The target is the Coat F domain-containing protein from Bacillaceae.

Target sequence: MHMDQKMKDLLSEASFYGLMAKRYEYVDPQKHMHFYQKHFQAAMKLEQHYMAMQGSHQSHHMMPREFPMY

Starting antibody, numbered sequentially along each chain: VH: EVKLVESGGGLVKPGGSLKLSCAASGFSLDNVAMSWVRQTADKRLEWVASIYSEDFTDYSGSVKGRFTISRDIARNILYLQMSSLRSEDTAMYYCARINFYYAAIDHWGQGTLVTVSS VL: DVVVTQTPLSLPVSLGDQASISCRSSEVLFEYEGIYFLEWYLQKPGQSPKLLIYKASERFPGVPDRFSGSGSGTDFTLKISRVEAEDLGVYYCFDGLPGESKFGGGTKLEIK

In silico complex, binder last:
């Protein structure tokens, strides 16, 4: 699968917020939840962008294996 | 091509206010985090503020309550509203882009000079 | 508050020497699976700072392999295996973790 720059950026953002959520796990429940939600939002944007690219390119046969399952 | 161009610096009296701007091009501010970093005459660097999203901003203790970082996504401009300025705020102010992959500042502007002097 | 202390303040060298710069934090820095938010920047005279090392040990694209970062916990090191004239300037370490972001005081690398 070829990832465009926007997919790479969103994956990086999701990874960053995942680290921030991990930082506050068992330390600050509100911040943990906040960063988990930011992580999830970035992952959702990533999936939405991927689906839009599939519609625009007609028949993209590759399935993303690297997308986070959250 | 990534570019960051700061403006709005100048001479201001203690207790005054100043609003800095950073015009960004070559990328969208919506896809990155941004910081302001200042450099004093002795060449020390001091992180001032960062914005990761509209609901995730962070400030150094030395400016908290006096400075506000914000951005206009539509115009692709980062701002620093400075109030209650003190002589120790005198510095070159850099606009800085935080790339989420590196989790680090990957581009700096040229800086804009703020001088706070009575 | 995390305090980040950088030594030495001035590092005089001859071209071709090895150089070593220390960055120490007052508290153990956050780490997950080997990832730190610890960075090194070089500011050459008349220029803005530029990124050299991110995540404590990763070289930014275009940075020569004579630069290496290492360390963990509270102690981090930037090494230059053979100093060249283009390496002169002021080096800064930075704890870039949101909520505790802090620069070290800088190390001036200069010719003896």

All structures here are computed, and every gain, loss or lack of change is a prediction rather than a measurement.

## Design 1

Mutating heavy serine 53 to threonine, heavy phenylalanine 100 to leucine and light phenylalanine 30 to serine is predicted to destabilize the complex greatly. In the parent sequence, heavy Phe100 lies against target Ser12, Glu13 and Phe16, light Phe30 meets target Arg23, and heavy Ser53 grazes target Tyr17 and Lys38. The mutant cannot be placed reliably on the target, so its contacts are unknown. Losing both aromatic rings is a plausible cause.

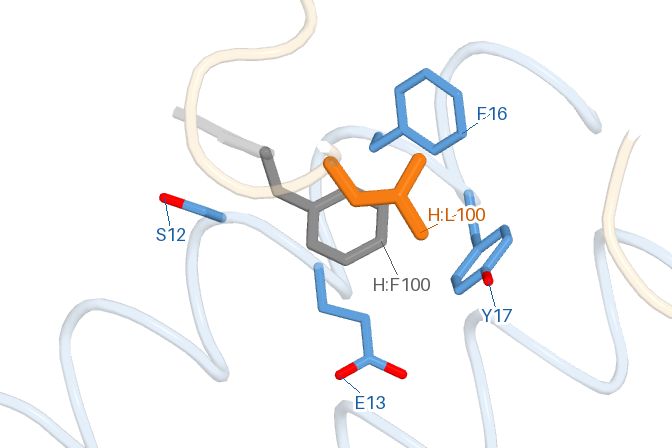
Heavy phenylalanine 100 to leucine near target Ser12, Glu13, Phe16 and Tyr17, with the old side chain gray, the new one orange and target residues blue. Only one of the repeated predictions is pictured each time, with dashes for its possible hydrogen bonds; the text counts only contacts that most of the models share.

## Design 2

Heavy aspartate 55 to glutamate, heavy phenylalanine 100 to threonine and light phenylalanine 30 to leucine are together expected to reduce affinity. The small heavy Thr100 retains only target Phe16, and heavy Glu55 loosens the contact with target His34. Light Leu30 reaches target Leu19, Lys22 and Arg23, and heavy Asp58 gains polar bonds to target Tyr24 and Lys31, but these additions apparently fail to compensate.

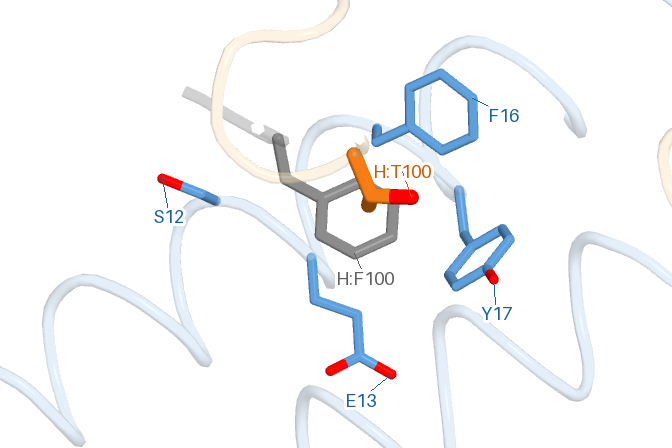
Heavy phenylalanine 100 to threonine, with target Ser12, Glu13, Phe16 and Tyr17.

## Design 3

With heavy tyrosine 101 to methionine, predicted affinity is essentially unchanged. The tyrosine rests on target Ser12, whereas methionine only brushes target Lys8 and Ser12. The ring's contact therefore seems to contribute little.

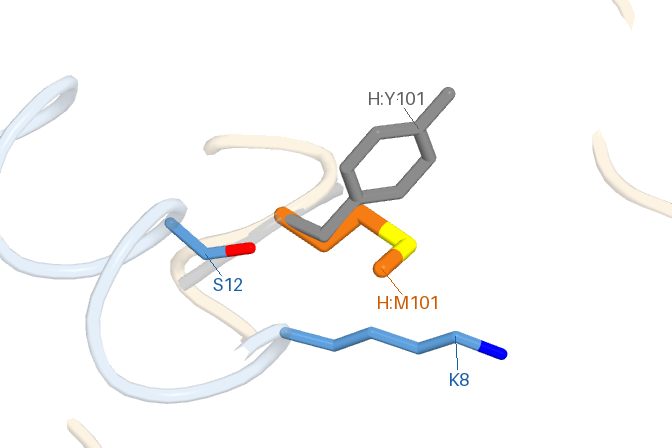
Heavy tyrosine 101 to methionine, with target Lys8 and Ser12.

## Design 4

A design carrying heavy serine 53 to proline and light leucine 97 to isoleucine is less likely to bind, by the model. Heavy Pro53 stays at the fringe of target Tyr17 and Lys38, like the serine, and light Ile97 keeps the contact with target Arg23. The contacts do not explain the decline, though proline could constrain the CDR-H2 backbone unfavorably.

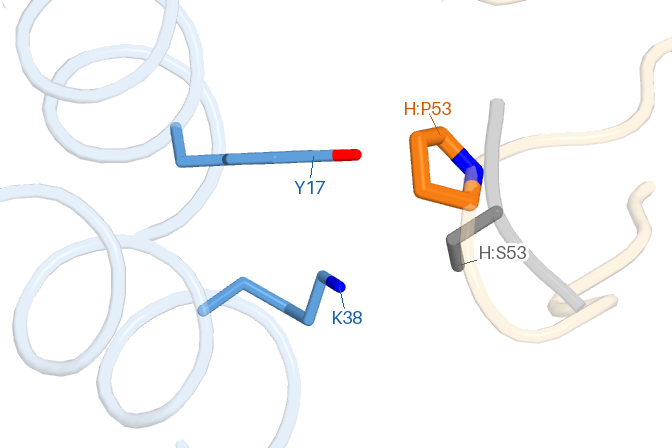
Heavy serine 53 to proline, with target Tyr17 and Lys38.

## Design 5

Heavy alanine 103 to glutamate, light isoleucine 35 to valine and light proline 98 to serine leave the predicted stability about level. Heavy Glu103 still meets target Phe16, light Val35 loses a marginal contact with target Leu19, and light Ser98 leaves target Met20 to skim Arg23. The antibody shifts, with heavy Tyr52 gaining contacts to target Tyr17 and Lys38 as light Leu97 releases target Arg23. Gains and losses may cancel.

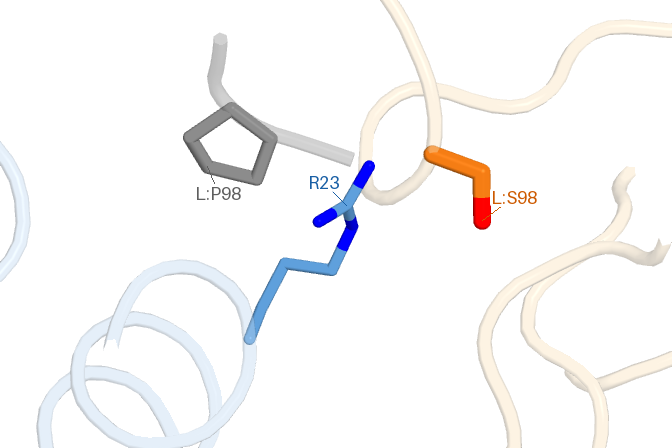
Light proline 98 to serine beside target Arg23, with the old antibody overlaid on the new pose.

## Design 6

Combining heavy aspartate 55 to tyrosine, heavy phenylalanine 100 to isoleucine and heavy alanine 103 to isoleucine has little effect on expected affinity. In a shifted pose, heavy Tyr55 loses target His34, and heavy Ile100 holds target Glu13 and Phe16 but not Ser12. Heavy Ile103 extends from target Phe16 to Leu19, and this added hydrophobic contact may offset the missing ring.

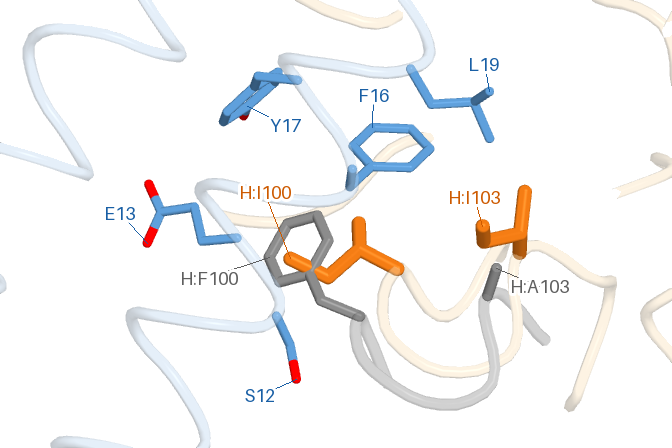
Heavy phenylalanine 100 to isoleucine and heavy alanine 103 to isoleucine, with target Ser12, Glu13, Phe16, Tyr17 and Leu19.

## Design 7

After heavy asparagine 31 to tryptophan and light proline 98 to arginine, the antibody is about as likely to bind as the parent sequence, by the model. Neither large side chain finds a firm partner: heavy Trp31 just reaches target Leu10, and light Arg98 gives up target Met20 for a glancing contact with Tyr24. Heavy Tyr52 picks up target Met20, and heavy Ser53 hydrogen-bonds to target Tyr17, perhaps balancing the loss.

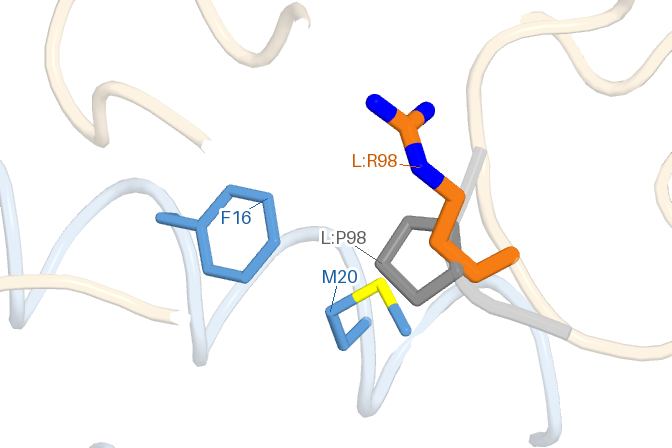
Light proline 98 to arginine, with target Phe16 and Met20.

## Design 8

Light glycine 99 to aspartate is predicted to stabilize the complex. The glycine, in CDR-L3, has no consistent contact with the target. Aspartate supplies a carboxylate that hydrogen-bonds to target Tyr24 and forms a salt bridge with target Lys31, which probably accounts for the gain. This design becomes the parent sequence.

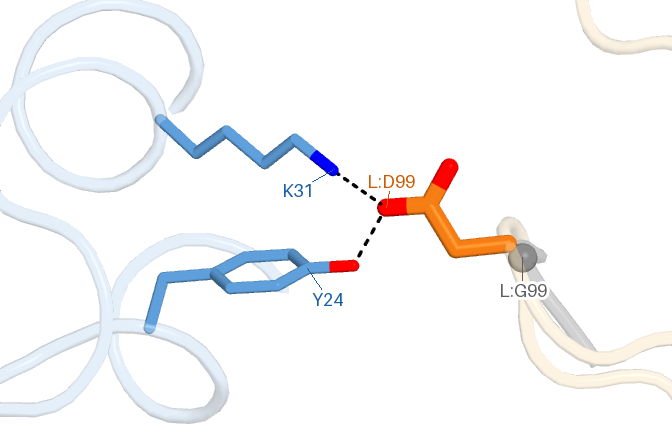
Light glycine 99 to aspartate, with target Tyr24 and Lys31.

## Design 9

Together, heavy serine 53 to lysine and light phenylalanine 37 to leucine are expected to enhance affinity. In the current parent sequence, heavy Ser53 hydrogen-bonds to target Lys38. Lysine instead lies along target Tyr17 and Lys38, makes a backbone hydrogen bond to that tyrosine and forms a salt bridge with target Glu13, although it comes near the like charge of target Lys45. Heavy Tyr52 also gains packing against target Tyr17, Met20 and Phe35.

Light Leu37 gives up most of the phenylalanine's contact with target Phe16 and Leu19. The lysine thus looks the likelier source of the gain, but neither mutation is tested alone. Both are carried forward.

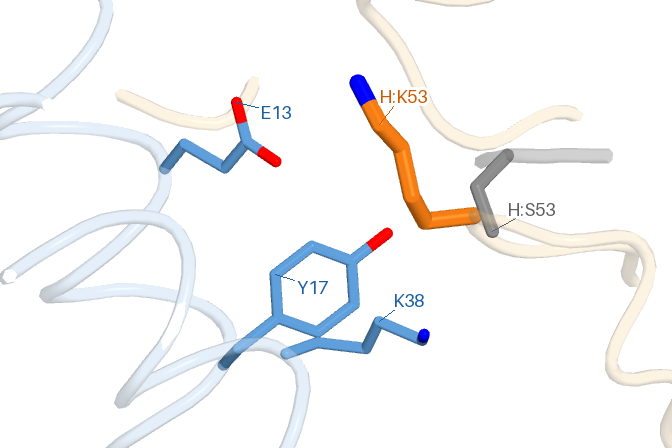
Heavy serine 53 to lysine, with target Glu13, Tyr17 and Lys38.

## Design 10

Heavy tyrosine 52 to serine is expected to reduce affinity sharply. The tyrosine covers a hydrophobic patch formed by target Phe16, Tyr17, Met20 and Phe35, which serine is too short to reach. The antibody moves, and heavy Lys53 loses target Tyr17 and Lys38. New contacts with target Tyr24, Lys31 and His34 do not make up for this, suggesting that the ring anchors CDR-H2.

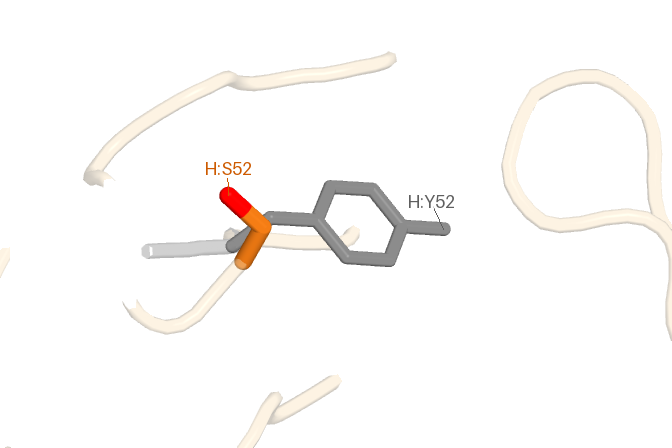
Heavy tyrosine 52 to serine, with the old antibody overlaid on the new pose and no target residue near enough to draw.

## Design 11

Changing light phenylalanine 30 to valine makes the antibody much less likely to bind, by the model. The ring spans target Lys22 and Arg23, whose long aliphatic segments suit a flat hydrophobic partner, while valine reaches only the arginine. Heavy Tyr52 and Lys53 also lose their packing with target Tyr17, so the ring may help seat the whole antibody.

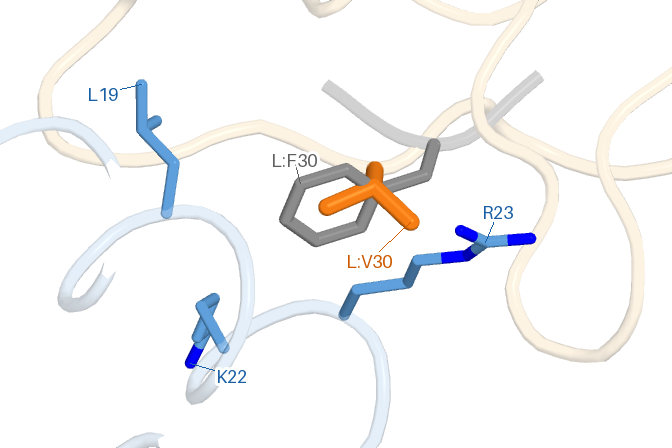
Light phenylalanine 30 to valine, with target Leu19, Lys22 and Arg23.

## Design 12

A large destabilization is predicted for heavy tyrosine 52 to phenylalanine, light phenylalanine 30 to serine and light proline 98 to alanine. Heavy Phe52 keeps target Phe16 and Phe35 but loses Tyr17 and Met20, and heavy Lys53 separates from target Tyr17 and Lys38. Light Ser30 drops away from the target, while light Ala98 gains a backbone hydrogen bond to target Arg23. Given Design 11, losing the light chain ring could suffice, leaving the value of the tyrosine hydroxyl unresolved.

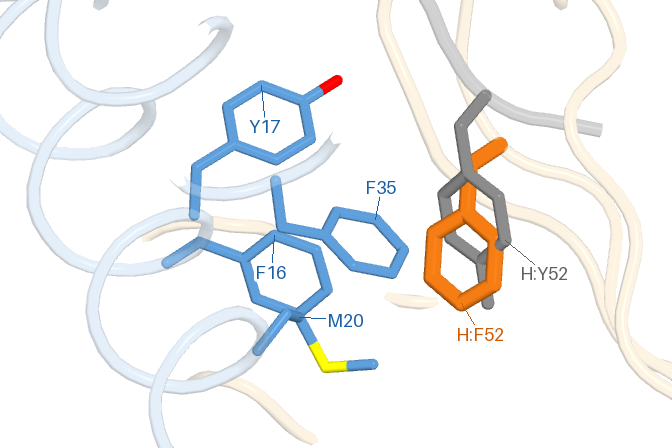
Heavy tyrosine 52 to phenylalanine, with target Phe16, Tyr17, Met20 and Phe35.

## Design 13

Heavy phenylalanine 100 to tyrosine, light tyrosine 32 to aspartate and light phenylalanine 60 to alanine are jointly predicted to stabilize the complex. Heavy Tyr100 preserves the ring's contacts with target Ser12, Glu13, Phe16 and Tyr17, and adds a hydrogen bond to the last. Light Asp32 stays against target Leu19 and Lys22 and now forms a salt bridge with the lysine. Light position 60 has no lasting target contact in either form, while light Ser101 gains a hydrogen bond to target Arg23.

Adding polar bonds while keeping the packing is a likely explanation, though the credit cannot be divided. All three mutations enter the parent sequence.

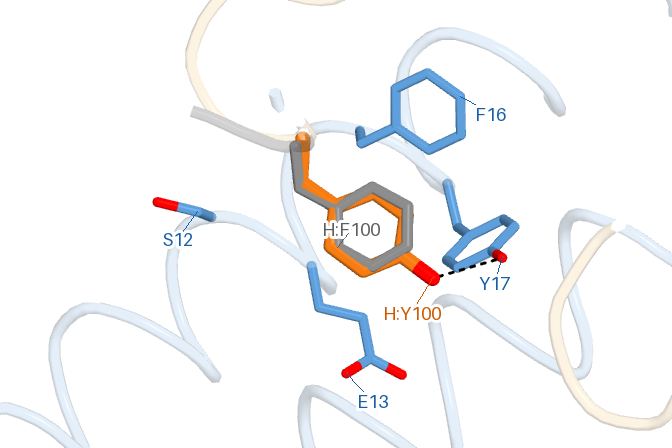
Heavy phenylalanine 100 to tyrosine, with target Ser12, Glu13, Phe16 and Tyr17.

## Design 14

Light leucine 37 to tyrosine is expected to leave affinity much as it is. The ring restores firm contact with target Leu19, but light Ser101 loses its hydrogen bond to target Arg23, and heavy Asp58 no longer presses against target Lys31. An aromatic residue seems optional here, and the leucine stays.

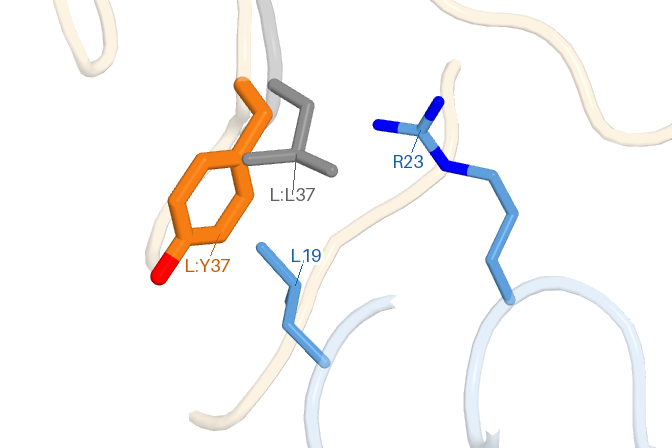
Light leucine 37 to tyrosine, with target Leu19 and Arg23.

## Design 15

Mutating heavy lysine 53 to histidine, heavy tyrosine 100 to histidine and light serine 101 to lysine is predicted to destabilize the complex severely. Heavy His53 keeps only target Lys38, losing Tyr17 and the salt bridge to Glu13. Heavy His100 also lets go of target Tyr17. Light Lys101 loses the hydrogen bond to target Arg23, which may repel it. Any of these losses could contribute.

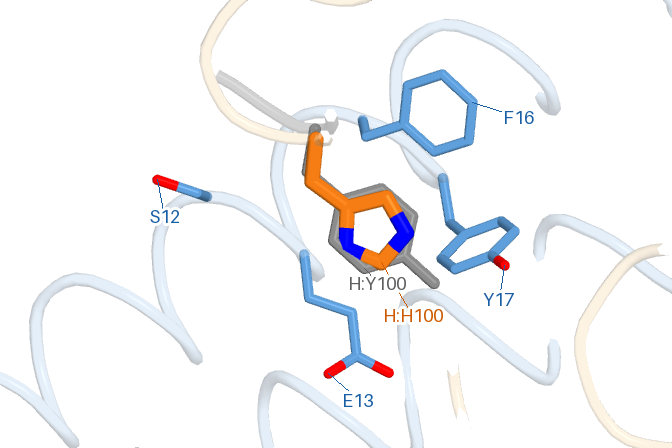
Heavy tyrosine 100 to histidine, with target Ser12, Glu13, Phe16 and Tyr17.

## What the predictions favor

Design 13 is the best overall, with a confidently modelled interface and much higher predicted affinity than the starting antibody. It carries heavy Lys53 and Tyr100, and light Asp32, Leu37, Ala60 and Asp99.

Final sequence: VH: EVKLVESGGGLVKPGGSLKLSCAASGFSLDNVAMSWVRQTADKRLEWVASIYKEDFTDYSGSVKGRFTISRDIARNILYLQMSSLRSEDTAMYYCARINYYYAAIDHWGQGTLVTVSS VL: DVVVTQTPLSLPVSLGDQASISCRSSEVLFEDEGIYLLEWYLQKPGQSPKLLIYKASERAPGVPDRFSGSGSGTDFTLKISRVEAEDLGVYYCFDGLPDESKFGGGTKLEIK

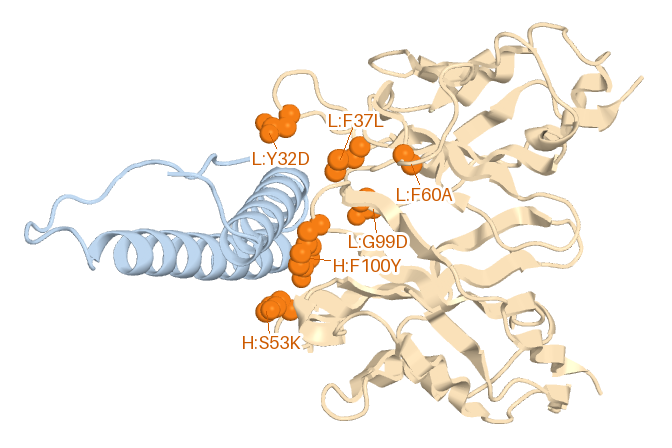
The final complex, with the target pale blue, the antibody pale orange and side chains that differ from the start as orange spheres.

The predictions favor large aromatic residues against the target's helices. The clearest cases are heavy Tyr52, over target Phe16, Tyr17, Met20 and Phe35, and light Phe30, across target Lys22 and Arg23. Heavy Phe56 covers the stretch from target Lys31 to Lys38 but is never varied. Heavy position 100 does best with tyrosine, hydrogen-bonded to target Tyr17, although isoleucine is tolerated alongside other mutations.

Around this core, the model favors complementary charges: heavy Lys53 for target Glu13, light Asp32 for target Lys22, and an acid near target Lys31. Only light Asp99 shows a predicted benefit in isolation, and in the final model it is heavy Asp58 that pairs with target Lys31.

Heavy position 101 and light position 37 tolerate the substitutions tried. The predictions argue against small side chains at heavy position 52 or light position 30, and against combinations that pull heavy Lys53 and Tyr100 away from target Tyr17.